Interviewer: The target is a DUF4125 family protein from an uncultured Desulfovibrio species: MNDRTERDALLDEIIERELAMFLETPNEGGVASCQQRPETFRVMRRMAHVTHDDDTLRSYLEDLRAAESSGRNFMLEKYARMDDRLPPLSESPLLDEIADAENAFMEEAARIRPDRIRRNSSGMFRRYLRCELETLSPRTLELYAREVRRAKEEGRNPALERHDWLAAYLASGPHAGM

The starting design is a 74-residue minibinder: MVEITEEDVKGLPEDLRDKVKNAIKLVNDAEESGDDEKKEEYLEILIAIASQLYSDMSPAIHIVIELIERLKSR

Predicted structure:
Amino acid sequence: MNDRTERDALLDEIIERELAMFLETPNEGGVASCQQRPETFRVMRRMAHVTHDDDTLRSYLEDLRAAESSGRNFMLEKYARMDDRLPPLSESPLLDEIADAENAFMEEAARIRPDRIRRNSSGMFRRYLRCELETLSPRTLELYAREVRRAKEEGRNPALERHDWLAAYLASGPHAGM
Amino acid sequence: MVEITEEDVKGLPEDLRDKVKNAIKLVNDAEESGDDEKKEEYLEILIAIASQLYSDMSPAIHIVIELIERLKSR
């Protein structure tokens, strides 16, 4: 069995567990409207995970399983943090290191693809990511930090890779009559 | 054929509604004329909008992705 089939199964399991958490999140705002579009949620989560290596994905799946066993919901926690309705979920210097690195990748991506990516937000991407990172175990944070450091060393841009993945996904897909 | 209505774009930021409606009209016109090359070109306008909404972390991206999928599946 090749590693790509096993990786796809890993991604599918992660995404379905995230979707279950997402659909369980009570909300009075835009999150509820997004709950009516599960296929789009799956696309967005797959895009978010496509740049992670297998070690990070396996560690994150363990985080999801542990959260389920303890009655935690990562989606609820992330959105509550976005709304300042919970105190910080964790404290680690890796939170800002990863968030700063990913934000820098986005700034670089905007310079490379100015026709698709314009930075006109006052930090919403970084804030959203930092809230998400707060739900992660220390091990998953360490693995993610290793990824962003390696990407920088190798001259890769994970933010650009995710944007390119999304564009390719939306451009391909089935058309009626084929 | 699935028609795309004003209700379908209502959840978008006001500054994007006209851009999205115009791009959809271009896609529809290209499809009606059988011009597959133009249809793909005009779909790229919507894809660029989706990419921008992602970079802004805007929940409106869900609307645009759904619209692109509907245009591709009809």

Where do they meet?

Designer: Every structure and change in binding here is computed, not measured. Binder helix 3 lies against the target's Arg116 to Arg118 loop and a helical face bearing His163, Ala167 and Leu170. Helix 4 crosses target Arg37, Thr40, Met44 and Leu170, and the loop between these two helices meets target Met124, Phe125 and Tyr128.

Interviewer: The first round is M57G. Binder Met57, in that loop, rests on target Met124, Phe125 and Tyr128. Does this make a better or a worse binder?

Designer: A far better one, by prediction, and it becomes the working design. Gly57 only grazes those residues, but binder Tyr54 now packs against target Met106 and Arg162, and binder Ser55 against Met106. Removing the bulk, or freeing the backbone, probably lets the end of helix 3 settle closer.

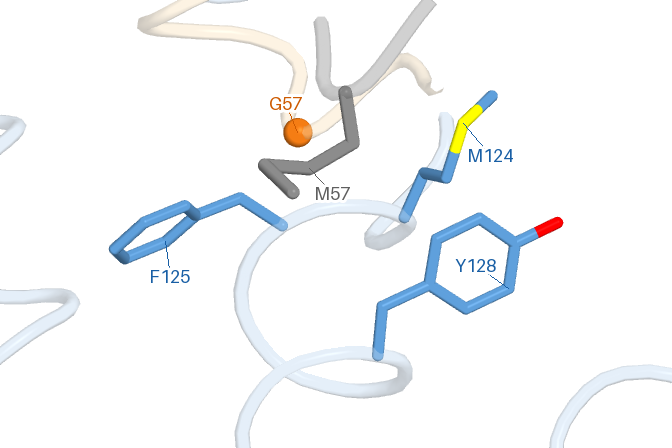
M57G beside target Met124, Phe125 and Tyr128, with the old side chain gray, the new one orange and target residues blue. In every panel, a dashed line is a polar contact in that particular model; the text follows the consensus of the predictions, so the two can differ.

Interviewer: In helix 3, binder Gln52 now just brushes target Arg116 and Arg118. Would you expect Q52W to bind less well than the working design?

Designer: Yes, far weaker binding is expected, so it is dropped. Trp52 does pack against Arg118, and that contact doesn't explain the loss. A large, rigid ring may be hard to accommodate beside this polar loop.

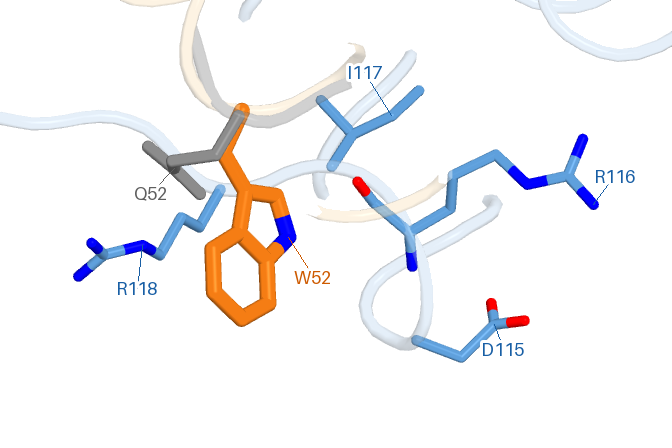
Q52W with target Asp115, Arg116, Ile117 and Arg118.

Interviewer: Binder Ser55, in helix 3, touches target Met106 and hydrogen-bonds to Arg118's backbone and, through its own backbone, to Arg119. True or false: S55A impairs recognition.

Designer: False; predicted recognition holds steady, and Ser55 stays. Ala55 keeps the Met106 and Arg119 contacts, while the Arg118 bond goes and binder Ser51 leaves target Arg116. The hydroxyl appears dispensable.

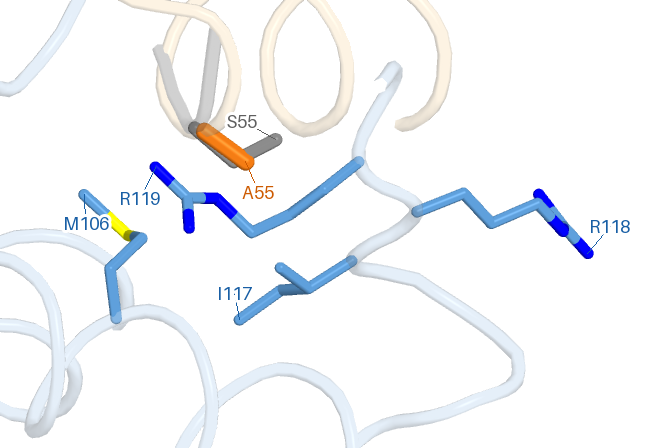
S55A with target Met106, Ile117, Arg118 and Arg119.

Interviewer: Binder His62, in helix 4, lies against target Cys34, Thr40 and Met44. What happens to binding with H62D?

Designer: It stays put in the prediction, so His62 remains. The shorter aspartate reaches only Thr40, which suggests the ring's other contacts add little.

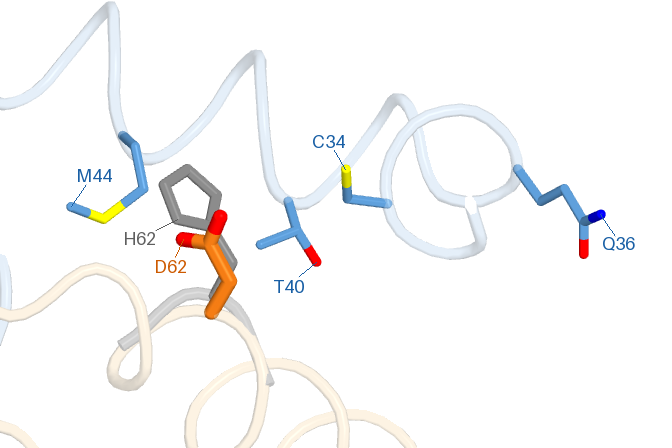
H62D with target Cys34, Gln36, Thr40 and Met44.

Interviewer: Now Q52L with H62R, replacing the binder glutamine that skims target Arg116 and Arg118 and the histidine on Cys34, Thr40 and Met44. Up, down or flat?

Designer: Predicted binding goes far down, and neither is kept. Leu52 still only skims the arginines, and Arg62 retains just Thr40. Aspartate lost the same contacts harmlessly, so that alone is no explanation. Leucine may suit the polar loop poorly, or arginine may be too long, but the effects can't be separated.

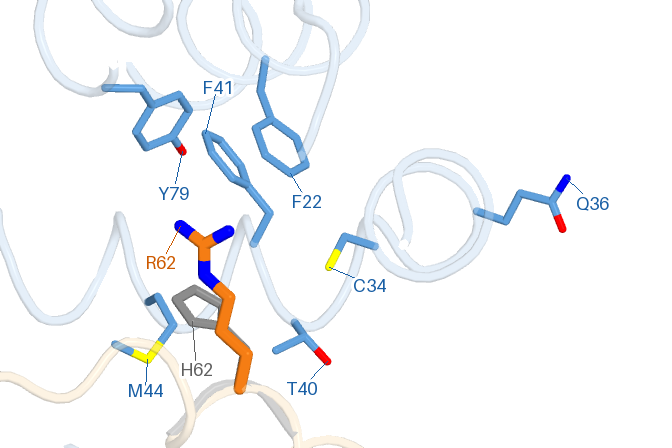
H62R amid target residues including Cys34, Thr40, Phe41 and Met44.

Interviewer: Take N28E, D56L and G57M. Binder Asn28, in helix 2, has no stable target contact. Asp56, ending helix 3, hydrogen-bonds to target Asn120 and pairs backbones with Phe125, while Gly57 grazes Met124, Phe125 and Tyr128. Better or worse?

Designer: Far worse in the model, so all are discarded. Glu28 stays off the interface, and Leu56 touches Asn120 but loses the hydrogen bonds. Met57 regains its packing and binder Gln52 pairs backbones with target Arg116, yet Tyr54 leaves target Arg162 and Ser55 loses its bond to Arg119. The first round makes methionine a suspect, though leucine may share the blame.

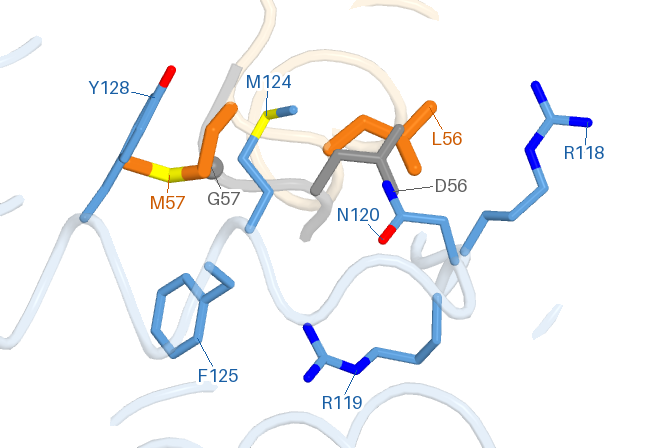
D56L and G57M with target Arg118 to Asn120, Met124, Phe125 and Tyr128.

Interviewer: Binder Glu44, in helix 3, forms a salt bridge with target Arg116, and Ile65, in helix 4, sits on Thr40, Met44 and Leu170. Would you anticipate weaker binding from E44A with I65F?

Designer: Yes, far weaker binding is predicted, and the pair is rejected. The binder can't be placed reliably, so new contacts are unknown. Alanine cannot form the salt bridge, and phenylalanine may overfill isoleucine's space; either could be responsible.

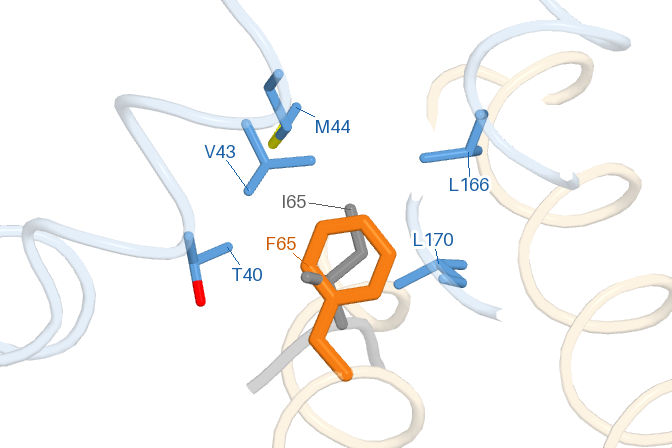
I65F with target Thr40, Val43, Met44, Leu166 and Leu170.

Interviewer: Binder Asp56 still bonds to target Asn120 and the Phe125 backbone, and Glu69, in helix 4, touches target Tyr169. Is it true that D56Q with E69L impairs recognition?

Designer: Not true; predicted recognition improves, and both enter the working design. Gln56 keeps the Phe125 pairing, packs along Arg119 and Asn120, and hydrogen-bonds to Arg118's backbone. Leu69 lies against target Glu39. Binder Glu66 gains a bond to target Thr40, while Lys72 loses one to Ser172's backbone. Glutamine's reach may help, as may removing a negative charge near Glu39, but neither edit is tested alone.

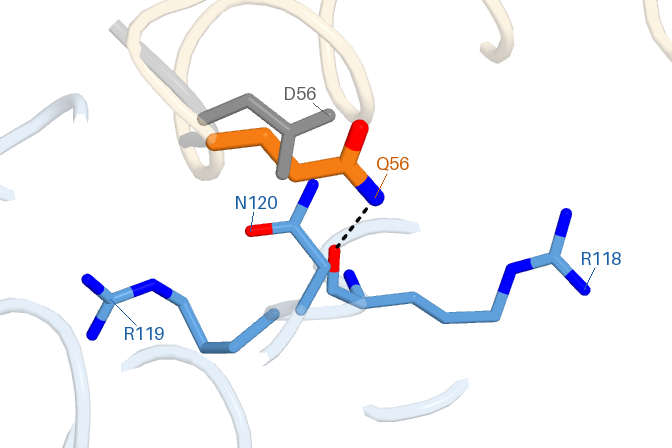
D56Q with target Arg118, Arg119 and Asn120.

Interviewer: Binder Ser73, near the end of helix 4, has no lasting contact with the target. What does S73A do to binding?

Designer: Predicted binding stays where it is, and the edit isn't taken up in this round. Alanine makes no contact either, so the interface probably doesn't notice.

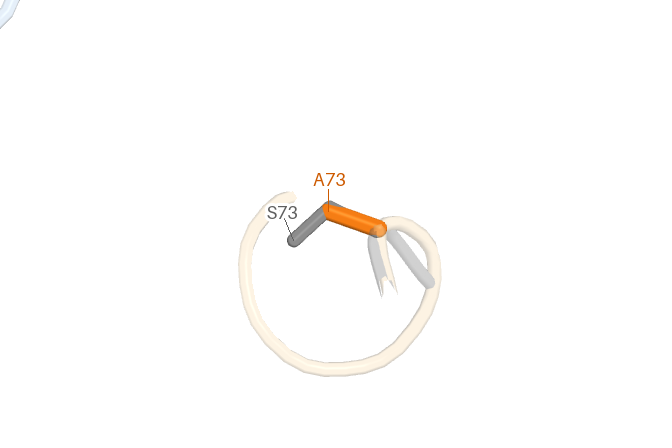
S73A, with no target residue close enough to draw.

Interviewer: Binder Gln52 now pairs backbones with target Arg116 and leans on Arg118. After Q52R, up, down or flat?

Designer: Flat, as computed, so glutamine stays. Arg52 keeps the backbone bond but puts positive charge near Arg118. Binder Tyr54 loses a hydrogen bond to target Arg162, while binder Arg70 is no longer close to the like-charged target Arg37. Set beside tryptophan and leucine, this suggests a flexible, polar side chain matters more here than charge.

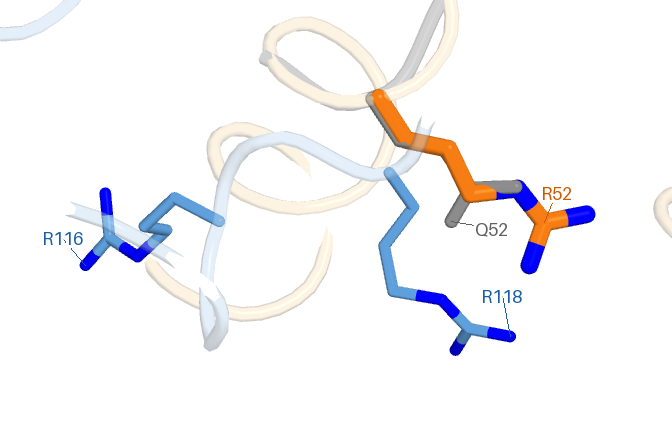
Q52R with target Arg116 and Arg118.

Interviewer: Consider S51N, S58V and P59M. Binder Ser51, in helix 3, touches target Arg116 and hydrogen-bonds to His163. Loop residue Ser58 brushes target Met124, and Pro59, starting helix 4, brushes Met124 and Tyr128. A better binder or a worse one?

Designer: Neither; it is predicted to be comparable, and none is retained. Asn51 touches Arg116 and His163 without the hydrogen bond, Val58 makes no lasting contact, and Met59 packs against target Tyr79 and Tyr128. Gains and losses may cancel, or all may be minor.

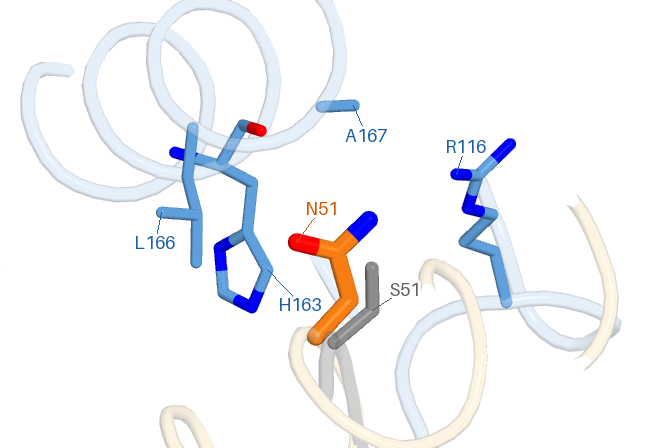
S51N with target Arg116, His163, Leu166 and Ala167.

Interviewer: Binder Glu66, in helix 4, packs against target Arg37, forms a salt bridge with it and hydrogen-bonds to Thr40. Should E66Q bind less well?

Designer: No, comparable binding is expected, and Glu66 remains. Gln66 merely grazes Thr40, so those interactions seem to contribute little, perhaps because water competes for the same groups.

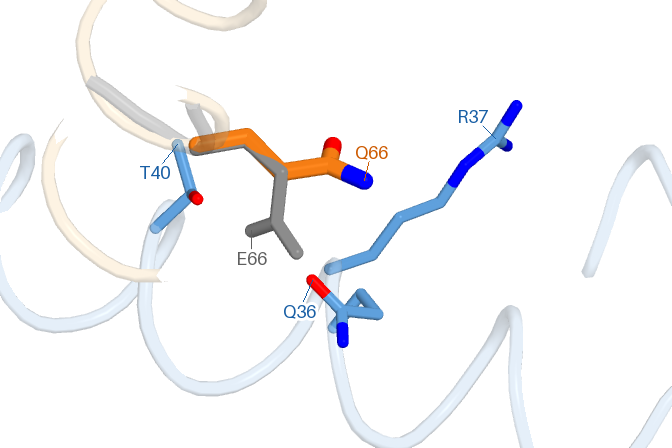
E66Q with target Gln36, Arg37 and Thr40.

Interviewer: Binder Ile47, in helix 3, covers target Ala167, Leu170 and Ala171. Gln56 lies along target Arg118 to Asn120 and pairs with Phe125, and Glu66 holds Arg37 and Thr40. True or false: I47F, Q56K and E66A together impair recognition.

Designer: True, predicted recognition suffers, and they are dropped. Phe47 loses Ala167, Lys56 loses Arg118 and Arg119, and Ala66 touches only Thr40. Binder Tyr54's bond to target Arg162 and Leu69's contact with Glu39 also go. Since E66Q is tolerated, I suspect the bulky ring or the lysine beside an arginine-rich loop, though neither is isolated.

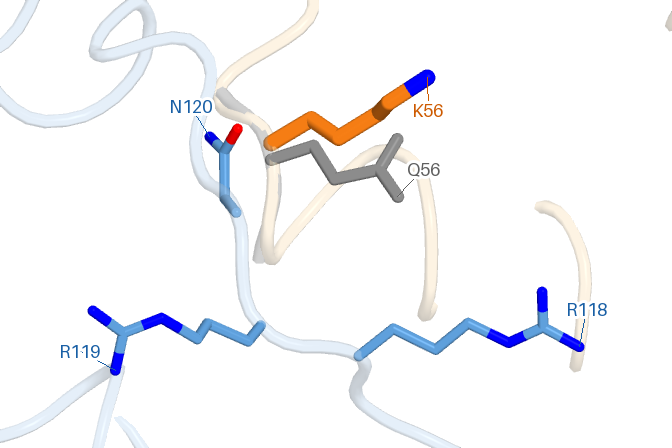
Q56K with target Arg118, Arg119 and Asn120.

Interviewer: Binder Asp8 and Gly11, in helix 1, make no regular target contact, and nor does Ser73. What happens with D8E, G11Q and S73A?

Designer: Predicted binding increases, and all three join the working design. Glu8 forms a salt bridge with target Arg37, while Gln11 and Ala73 stay clear of the target. Binder Glu66 adds a backbone bond to Thr40, and binder Arg70 no longer sits near Arg37. S73A alone was neutral, which points toward helix 1: glutamate reaches farther than aspartate, and replacing glycine may steady the helix.

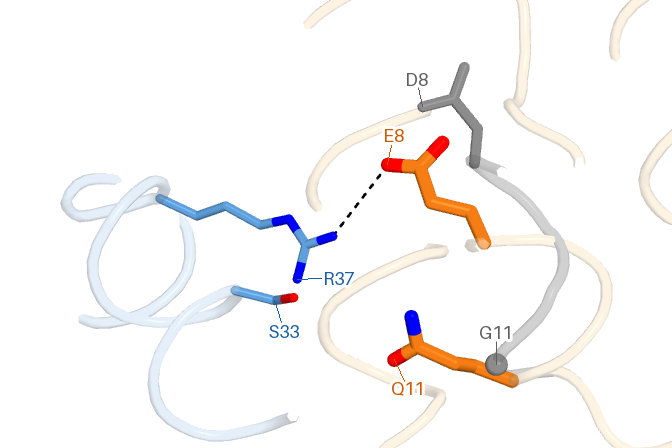
D8E and G11Q with target Ser33 and Arg37.

Interviewer: E8N replaces the binder glutamate that bridges to target Arg37. Up, down or flat?

Designer: Flat in the prediction, so Glu8 stays. Asn8 hardly reaches Arg37, binder Glu66 loses its backbone bond to Thr40, and binder Lys19 comes near the like-charged target Arg118. The salt bridge therefore seems insufficient to explain the previous gain, whose cause remains open.

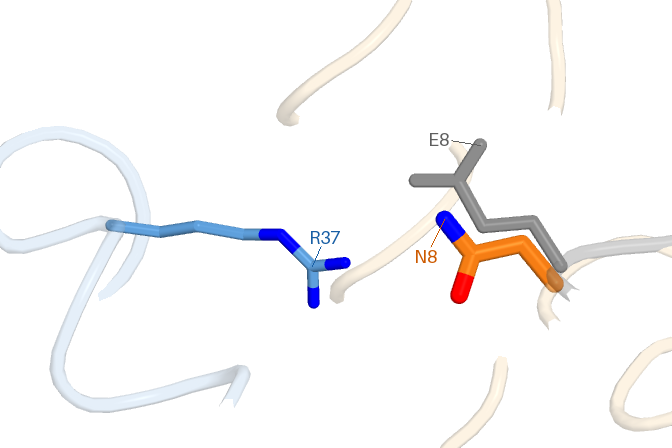
E8N with target Arg37.

Interviewer: Binder Ile47 covers target Ala167, Leu170 and Ala171, while Lys72, in helix 4, touches Leu170 and hydrogen-bonds to the Leu170 and Ala171 backbone. Does I47H with K72E make a better or a worse binder?

Designer: A far worse one, as modelled, so neither is kept. His47 loses Ala167, and Glu72 only skims Leu170, Ala171 and Gly173. Binder Ala48 leaves target Arg116, Tyr54 leaves Arg162 and Glu66 loses a bond to Thr40. New contacts from binder Ser51, Glu66 and Leu69 to target His163, Arg37 and Pro174, respectively, don't compensate. Lysine can donate hydrogen bonds to the carbonyls ending that target helix and glutamate cannot, while histidine may fit the nonpolar patch poorly. Either could matter.

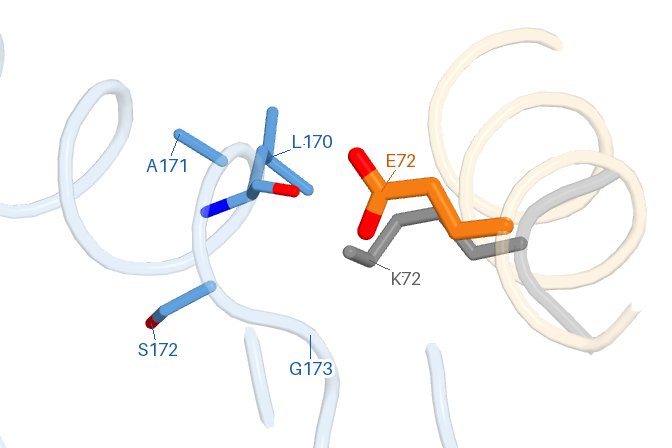
K72E with target Leu170, Ala171, Ser172 and Gly173.

Interviewer: Which design is best overall?

Designer: The one carrying D8E, G11Q, D56Q, M57G, E69L and S73A. It has a confidently modelled interface and is predicted to bind far better than the start: MVEITEEEVKQLPEDLRDKVKNAIKLVNDAEESGDDEKKEEYLEILIAIASQLYSQGSPAIHIVIELILRLKAR

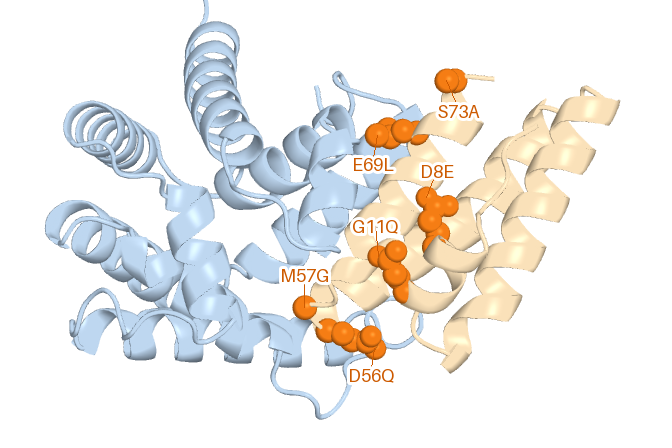
The final complex, with the target pale blue, the binder pale orange and side chains that differ from the start as orange spheres.

Interviewer: What does this target want from a binder?

Designer: The predictions most clearly favor glycine over methionine at binder position 57, apparently letting Tyr54 and Ser55 settle onto target Met106. Along the target's Arg116 to Asn120 loop, they favor flexible, polar side chains at binder positions 52 and 56, with Glu44 facing Arg116. On the target's Met44 and Leu170 surface they favor aliphatic packing from binder Ile47 and Ile65, with Lys72 bonding to the helix end and Leu69 beside target Glu39. Support for Glu44, Ile47, Gln56, Ile65, Leu69 and Lys72 comes from combined edits, and binder Tyr54, Ile61 and Ile68 make contacts but are never varied.

Avoid tryptophan at 52. Be wary of leucine at 52 or 56, lysine at 56, rings at 47 or 65, arginine at 62 and glutamate at 72. Individual salt bridges to target Arg37 appear optional, and extra contact alone is no promise of better predicted binding.